Target, a VWA domain-containing protein: MSKPPDRPGGGRSAGSGGGVVPASDAVAAFLRKVESLPQPVRPASGRRGRLIFAVDATASRQPSWDRACHLQAEMFLATRDLGGLAVQLAYWRGHREFAATPFLTEAEELARRMAGVQCLGGQTQVLRALRHAKAETTKERVHALVLVGDAFEEEVDPACHEAGELRLRGTPVFCFHEGADPRAGDAFRQIARVAGGAYAPFDSASAETLRALLRAVAVYAAGGHAALLRLPGSAAQVIAGQLPAPAAAPRR
Starting binder, a 63-residue minibinder: MDLSEYTEEMLEDIEQILENREERGEAGSPDAADLLFTLENDDEDLVFTLPEMKEIIEARRAQ

Backbone model:
């Protein structure tokens, strides 16, 4: 009696526990549905835009944190004529510490709160940032989640699922990737695409790239697609080119 | 206070967060009073203020 035939050789998803792993069949089906849907339209003349500024505060990041503290004021300045912006700082550091401020409307207050945070070694908590944003936008719509970091040490499948949930709630995710780590870049691109947002790298030595990205996402959060399309510069173009088509605006 | 809804690992994480903040001189900051801390949980992540985390650890020590 011959042995049963061997199974056909097939590629497997990368293992868990350290690499980027493709989505399961059920998650992949969910994500395909989400990606086929238009982005929800932000009402014109809406209330103050709401943005979550989620920044990696782990130990190697103190210089980057200090730069972000200085540059974040651009988000408030750029949105004055768009009804203004409310920004919640969220950060992770150390042993499982994930914390968020209230939504703040003054750049000086956000700067003071950021200056009070010292970076502390720990693992990435991007999944918690995504779940936090989901909880916040379920209570009151958040118009953008901004993730700033240089690493991704978590499982891609759960993060992409949460990114899809955020897209359904009208909270696109903008991943601003510091440095060139290809594993982090691949994960951040997937998260941003699934969430209906944008990915952009920036050089740790260049404050101007991050400033322009923060301006663009803030303008989007406060004034929507139309305001972003009027904003000049390559950062605005990079972000706008990645966004899905908006849903048809409600009449009247 | 009923601590049975928290795993031992979660209680240890809360204690470590509080200790790390105290070591860095952050325990008494007025800005810390309105921070929301999030800890991983199966269904929905749990959310605490700093005073709530302190109350949980004090209740644990009393048991």

The site on the target is a strand running through Y91, R93 and E97 to A100, the loop residues H95, R96, T101, P102, V117, Q118 and L120, and helix residues that include E109, R112, R113, R128 and R131. It is rich in arginine. The binder meets it with helix 1, the start of helix 2 and two strands. In helix 1, D13 bridges to R96 and H-bonds to H95, I17 packs against E97, and R21 bridges to E97. In strand 1, L36 and T38 share backbone-to-backbone H-bonds with A100 and F98, while F37 packs on E97 and A99. Acidic residues D31, D34, E40 and D45 face target arginines. Nothing here has been made or tested in a lab: structures and binding effects alike are computed predictions. Each round is compared with the incumbent, the best design so far.

Round 1. R24→Q/E44→D and binding to the target. Predicted direction: none. The incumbent stays. R24, in helix 1, packs on target Q118 and L120 and H-bonds to Q118 and the backbone of C119, but its positive charge sits near R93. Q24 keeps only the packing on L120. E44, in strand 2, makes little contact with R131, and D44 is no different. N20 also loses its packing on L120, and N41 its backbone H-bond to R131. Relief from the like charge at R93 may offset the lost contacts.

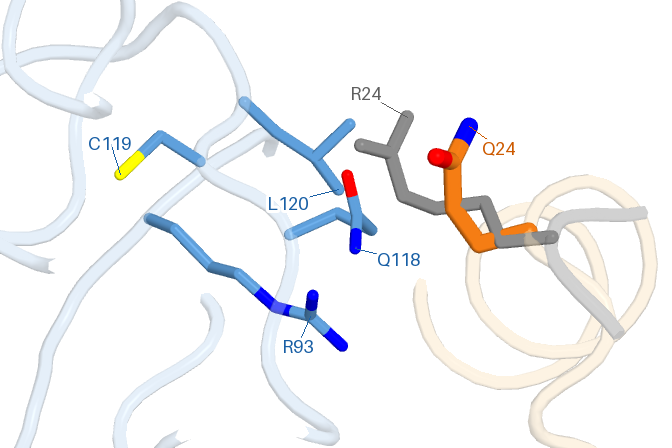
Close-up of R24→Q with target residues R93, Q118, C119 and L120; the old side chain is gray, the new one orange and the target's residues blue. These views use one predicted model apiece and draw its polar contacts as dashes; the text follows the consensus of the predictions, so the two can differ.

Round 2. L36→S is predicted to be favorable for binding, by a plain margin, and becomes the incumbent. Position 36 is in strand 1, where its backbone H-bonds to the backbone of target A100. That bond is the same with either residue, and the leucine side chain shows no packing on the target to lose. T38 even gives up a backbone H-bond to R128. The contacts therefore don't explain the gain; a small polar side chain may simply suit this spot better than a bulky nonpolar one.

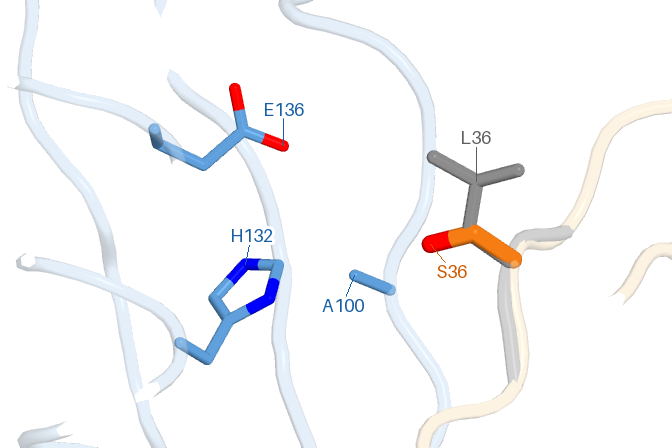
Close-up of L36→S with target residues A100, H132 and E136.

Round 3. The model says E26→Q/D45→E leaves the interface with the target about as strong as before, so the incumbent stays. E26, in a loop, bridges to target R93. Q26 replaces that with side-chain H-bonds to R93 and to the backbone of G116. D45, in strand 2, bridges to R128 and R131; E45 keeps both bridges and adds packing on R131. At position 26, the new H-bonds may make up for the lost charge pairing.

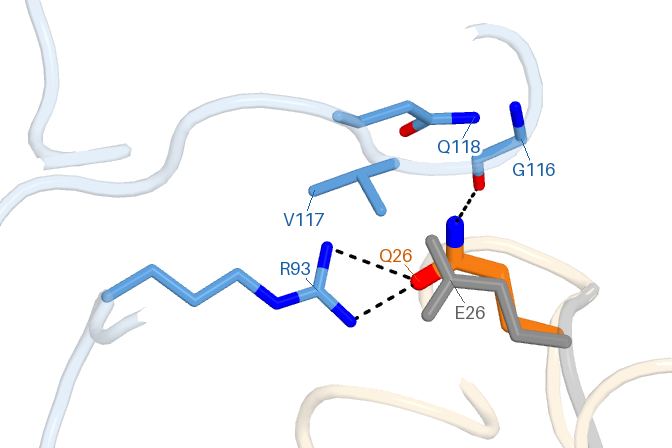
Close-up of E26→Q with target residues R93, G116, V117 and Q118.

Round 4. If the binder takes on Q16→M, its engagement with the target will likely be preserved, neither better nor worse, and the incumbent stays. Q16 is in helix 1 and packs on target H95. M16 does the same, and T38 regains a backbone H-bond to R128. The glutamine makes no H-bond to the target here, so a nonpolar replacement probably gives up little.

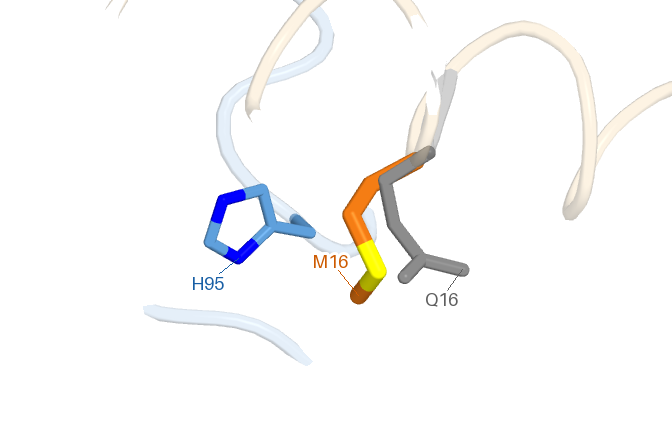
Close-up of Q16→M with target residue H95.

Round 5. I17→H and binding to the target. Predicted direction: downward, plainly. The incumbent stays. I17, in helix 1, packs on target E97, and H17 still does. The damage shows next door: D13 loses its H-bond to H95 and its packing on H95 and R96, though its salt bridge with R96 remains. A new H-bond from the S36 side chain to the backbone of A100 doesn't compensate. The likely reason is that a polar ring fits this spot less well than a nonpolar side chain.

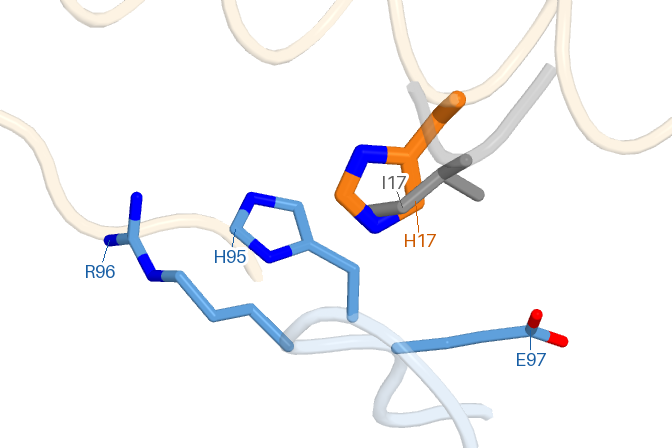
Close-up of I17→H with target residues H95, R96 and E97.

Round 6. Q16→L/N20→T is predicted to be neutral for binding, and the incumbent stays. Both positions are in helix 1. L16 packs on target H95 as Q16 does, while T20 loses most of N20's packing on L120. D13 stops packing on H95, and S36 gains a side-chain H-bond to the backbone of A100. These small losses and gains may roughly cancel.

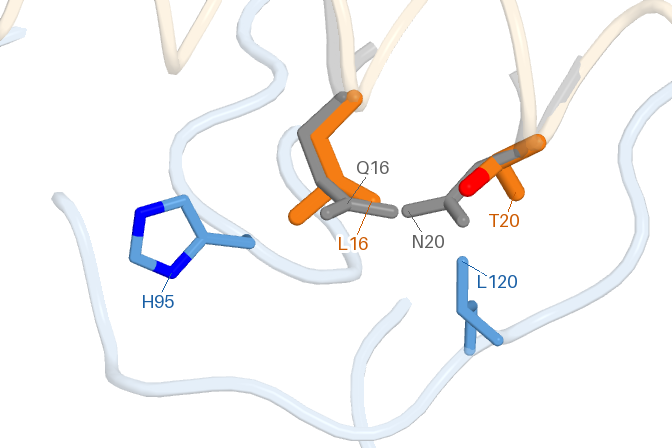
Close-up of Q16→L and N20→T with target residues H95 and L120.

Round 7. The model says R24→L/D45→E strengthens the interface with the target, plainly, and this design becomes the incumbent. In helix 1, R24 packs on target Q118 and L120 with its charge near R93. L24 packs on Q118 and makes a backbone H-bond to it. In strand 2, E45 keeps D45's bridges to R128 and R131 and adds packing on R131. The E26 side chain also gains an H-bond to the backbone of Q118. Removing the like charge near R93 can't be the whole reason, since R24→Q did that in round 1 without a gain. The two mutations came together, so the credit stays undivided.

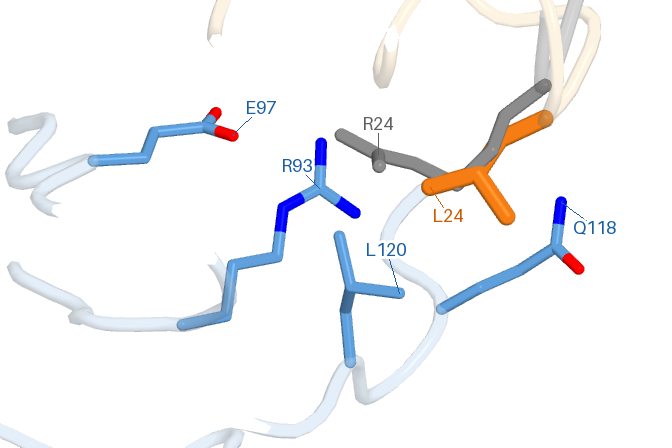
Close-up of R24→L with target residues R93, E97, Q118 and L120.

Round 8. If the binder takes on L24→N/F37→Y, its engagement with the target will likely be impaired, and the incumbent stays. N24, in helix 1, still packs on target Q118 but loses the backbone H-bond to it. Y37, in strand 1, packs on E97 and A99 just as F37 does. Elsewhere, R21 loses its salt bridge and packing with E97, and D13 its packing on H95. Both mutations add polarity where the incumbent is nonpolar, which may be the cost, but the pair can't be separated.

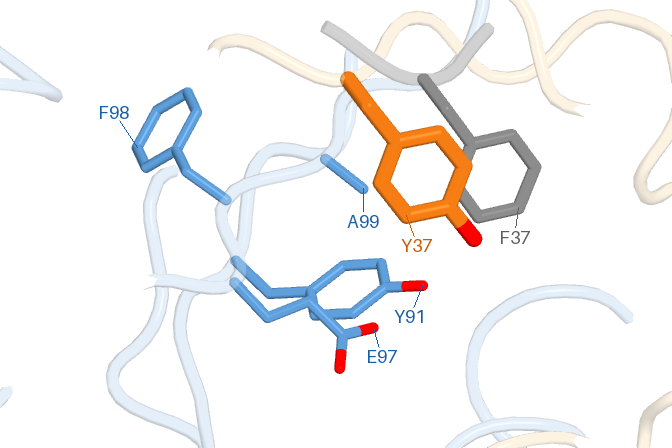
Close-up of F37→Y with target residues Y91, E97, F98 and A99.

Round 9. T38→I and binding to the target. Predicted direction: none. The incumbent stays. Position 38 is in strand 1, and either residue keeps the backbone-to-backbone H-bond with target F98 and the packing on R128. I38 adds packing on F98 and a backbone H-bond to R128, while D31 loses its packing on R113. Extra nonpolar contact here seems to buy nothing measurable in the prediction.

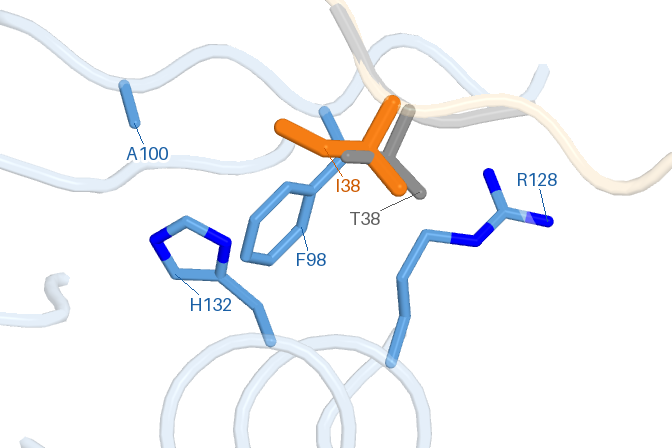
Close-up of T38→I with target residues F98, A100, R128 and H132.

Round 10. N20→D is predicted to be neutral for binding, and the incumbent stays. N20, in helix 1, packs on target L120, and so does D20. The two side chains are nearly the same size, and the added negative charge finds no positive partner on the target, which fits the flat result.

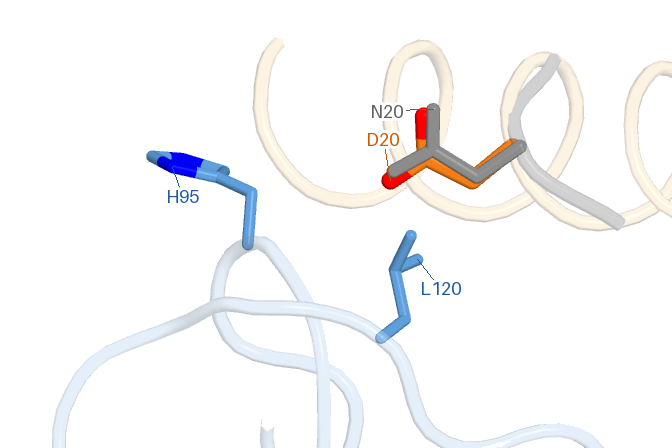
Close-up of N20→D with target residues H95 and L120.

Round 11. The model says R21→M leaves the interface with the target about as strong as before, and the incumbent stays. R21, in helix 1, bridges to target E97 and packs on it, but its charge also lies close to R93. M21 has only faint contact with either. Losing an attraction and a repulsion together may explain why little changes.

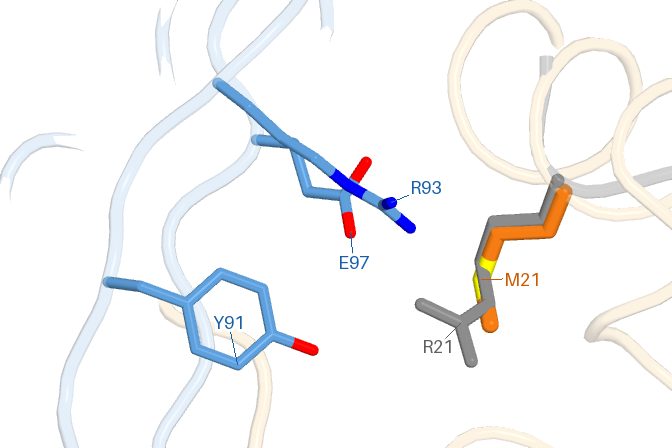
Close-up of R21→M with target residues Y91, R93 and E97.

Round 12. If the binder takes on D31→Q/L39→M, its engagement with the target will likely be preserved, and the incumbent stays. D31, in helix 2, bridges to target R112, packs on R113 and makes a backbone H-bond to R113, with E109's like charge nearby. Q31 keeps only the backbone H-bond. L39, in strand 1, has slight contact with R128, and M39 has none that lasts. R21 also loses its packing on E97. Relief from E109 may balance the lost bridge.

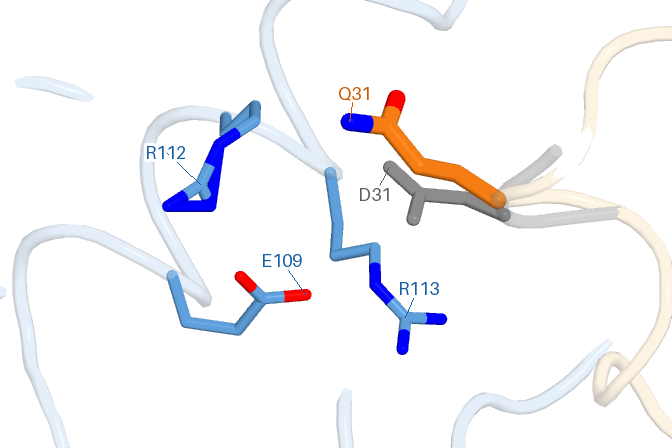
Close-up of D31→Q with target residues E109, R112 and R113.

Round 13. I17→V/E40→M and binding to the target. Predicted direction: downward, plainly. The incumbent stays. In helix 1, I17 packs on target R96 and E97, and the smaller V17 reaches only E97. In strand 1, E40 bridges to R96 and R128, while M40 has just slight contact with R128 and R131. E9 picks up a bridge to R96, but D13 loses packing on H95 and R21 on E97. Losing a negative charge among arginines is a likely cost, though V17 may share the blame.

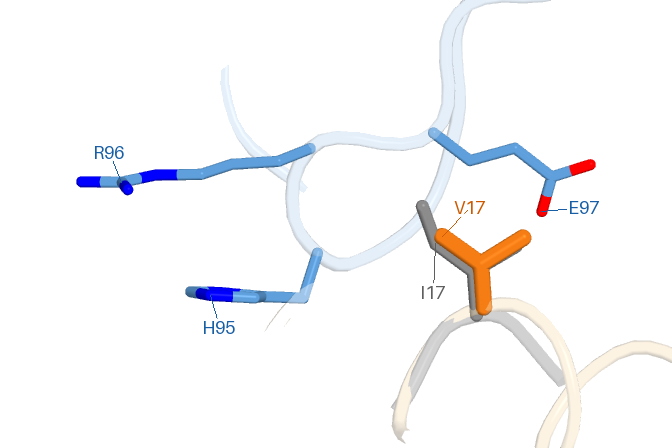
Close-up of I17→V with target residues H95, R96 and E97.

Round 14. D31→S is predicted to be neutral for binding, and the incumbent stays. S31, at the same helix 2 position as in round 12, keeps the backbone H-bond to target R113 and the packing on it, but loses the bridge to R112. The like charge near E109 goes too, so the same balance may apply.

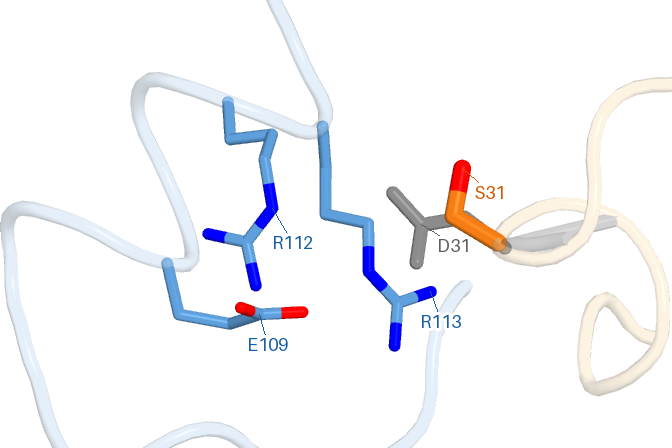
Close-up of D31→S with target residues E109, R112 and R113.

Round 15. The model says I17→R/F37→V weakens the interface with the target, and by a large margin; the incumbent stays. R17, in helix 1, H-bonds to the backbone of target R96 and packs on E97, but no longer packs on R96. V37, in strand 1, has only faint contact with F98 and A99, where F37 packs on E97 and A99. D13 loses its H-bond to H95 and its packing on H95 and R96. New contacts from R21 to Y91, L24 to L120 and D31 to R113 don't make up for this. Loss of nonpolar packing at both positions is the likely reason, with the shares unknown.

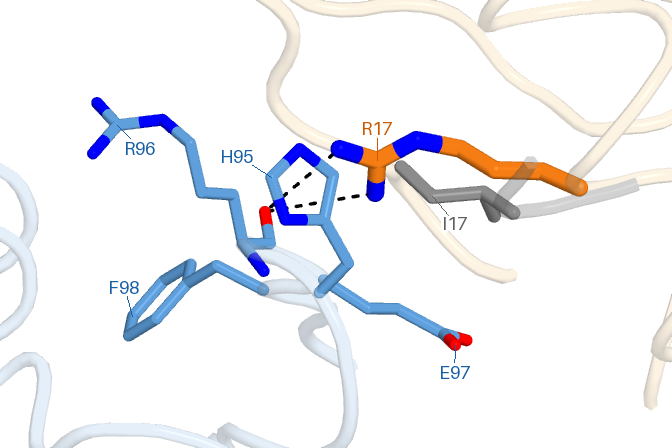
Close-up of I17→R with target residues H95, R96, E97 and F98.

The best design overall is the one from round 7, which carries R24→L, L36→S and D45→E and is predicted to bind better than the start.

Final binder: MDLSEYTEEMLEDIEQILENREELGEAGSPDAADLSFTLENDDEELVFTLPEMKEIIEARRAQ

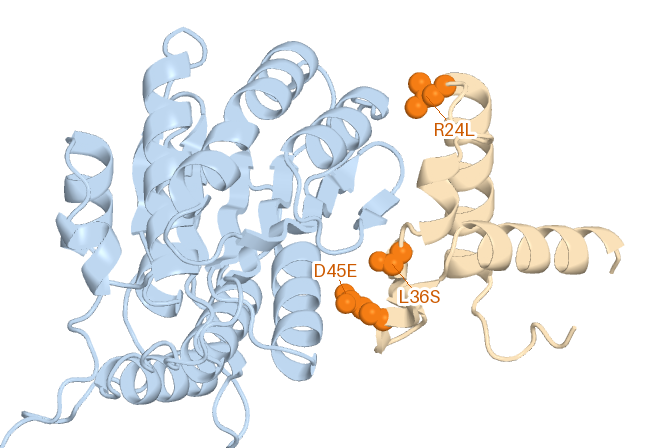
The whole final complex, with the target pale blue, the binder pale orange and the side chains that differ from the start shown as orange spheres.

What does this target want from a binder? The predictions favor a nonpolar side chain at position 17, against R96 and E97: histidine alone is worse there, and valine and arginine each lose in company with another mutation. They lean toward phenylalanine at 37, over E97 and A99, though it was never varied alone. Around the arginines, acidic side chains look useful at 40, facing R96 and R128, and at 45, facing R128 and R131. The case for 40 rests on a paired mutation, and at 45 only aspartate and glutamate have been tried. D13 and D34 also bridge to arginines, but neither has been tested. Not every acid matters equally, since D31 can become serine with no predicted loss.

At 36, small and polar beats large and nonpolar, while the backbone H-bond to A100 stays. At 24, leucine beside Q118 looks favorable, but it arrived with D45→E. Positions 16, 20, 21 and 38 tolerate the changes tried, so they offer room for other needs. The things to avoid are a polar or charged side chain at 17, and, more tentatively, shrinking F37 or giving up the negative charge at 40.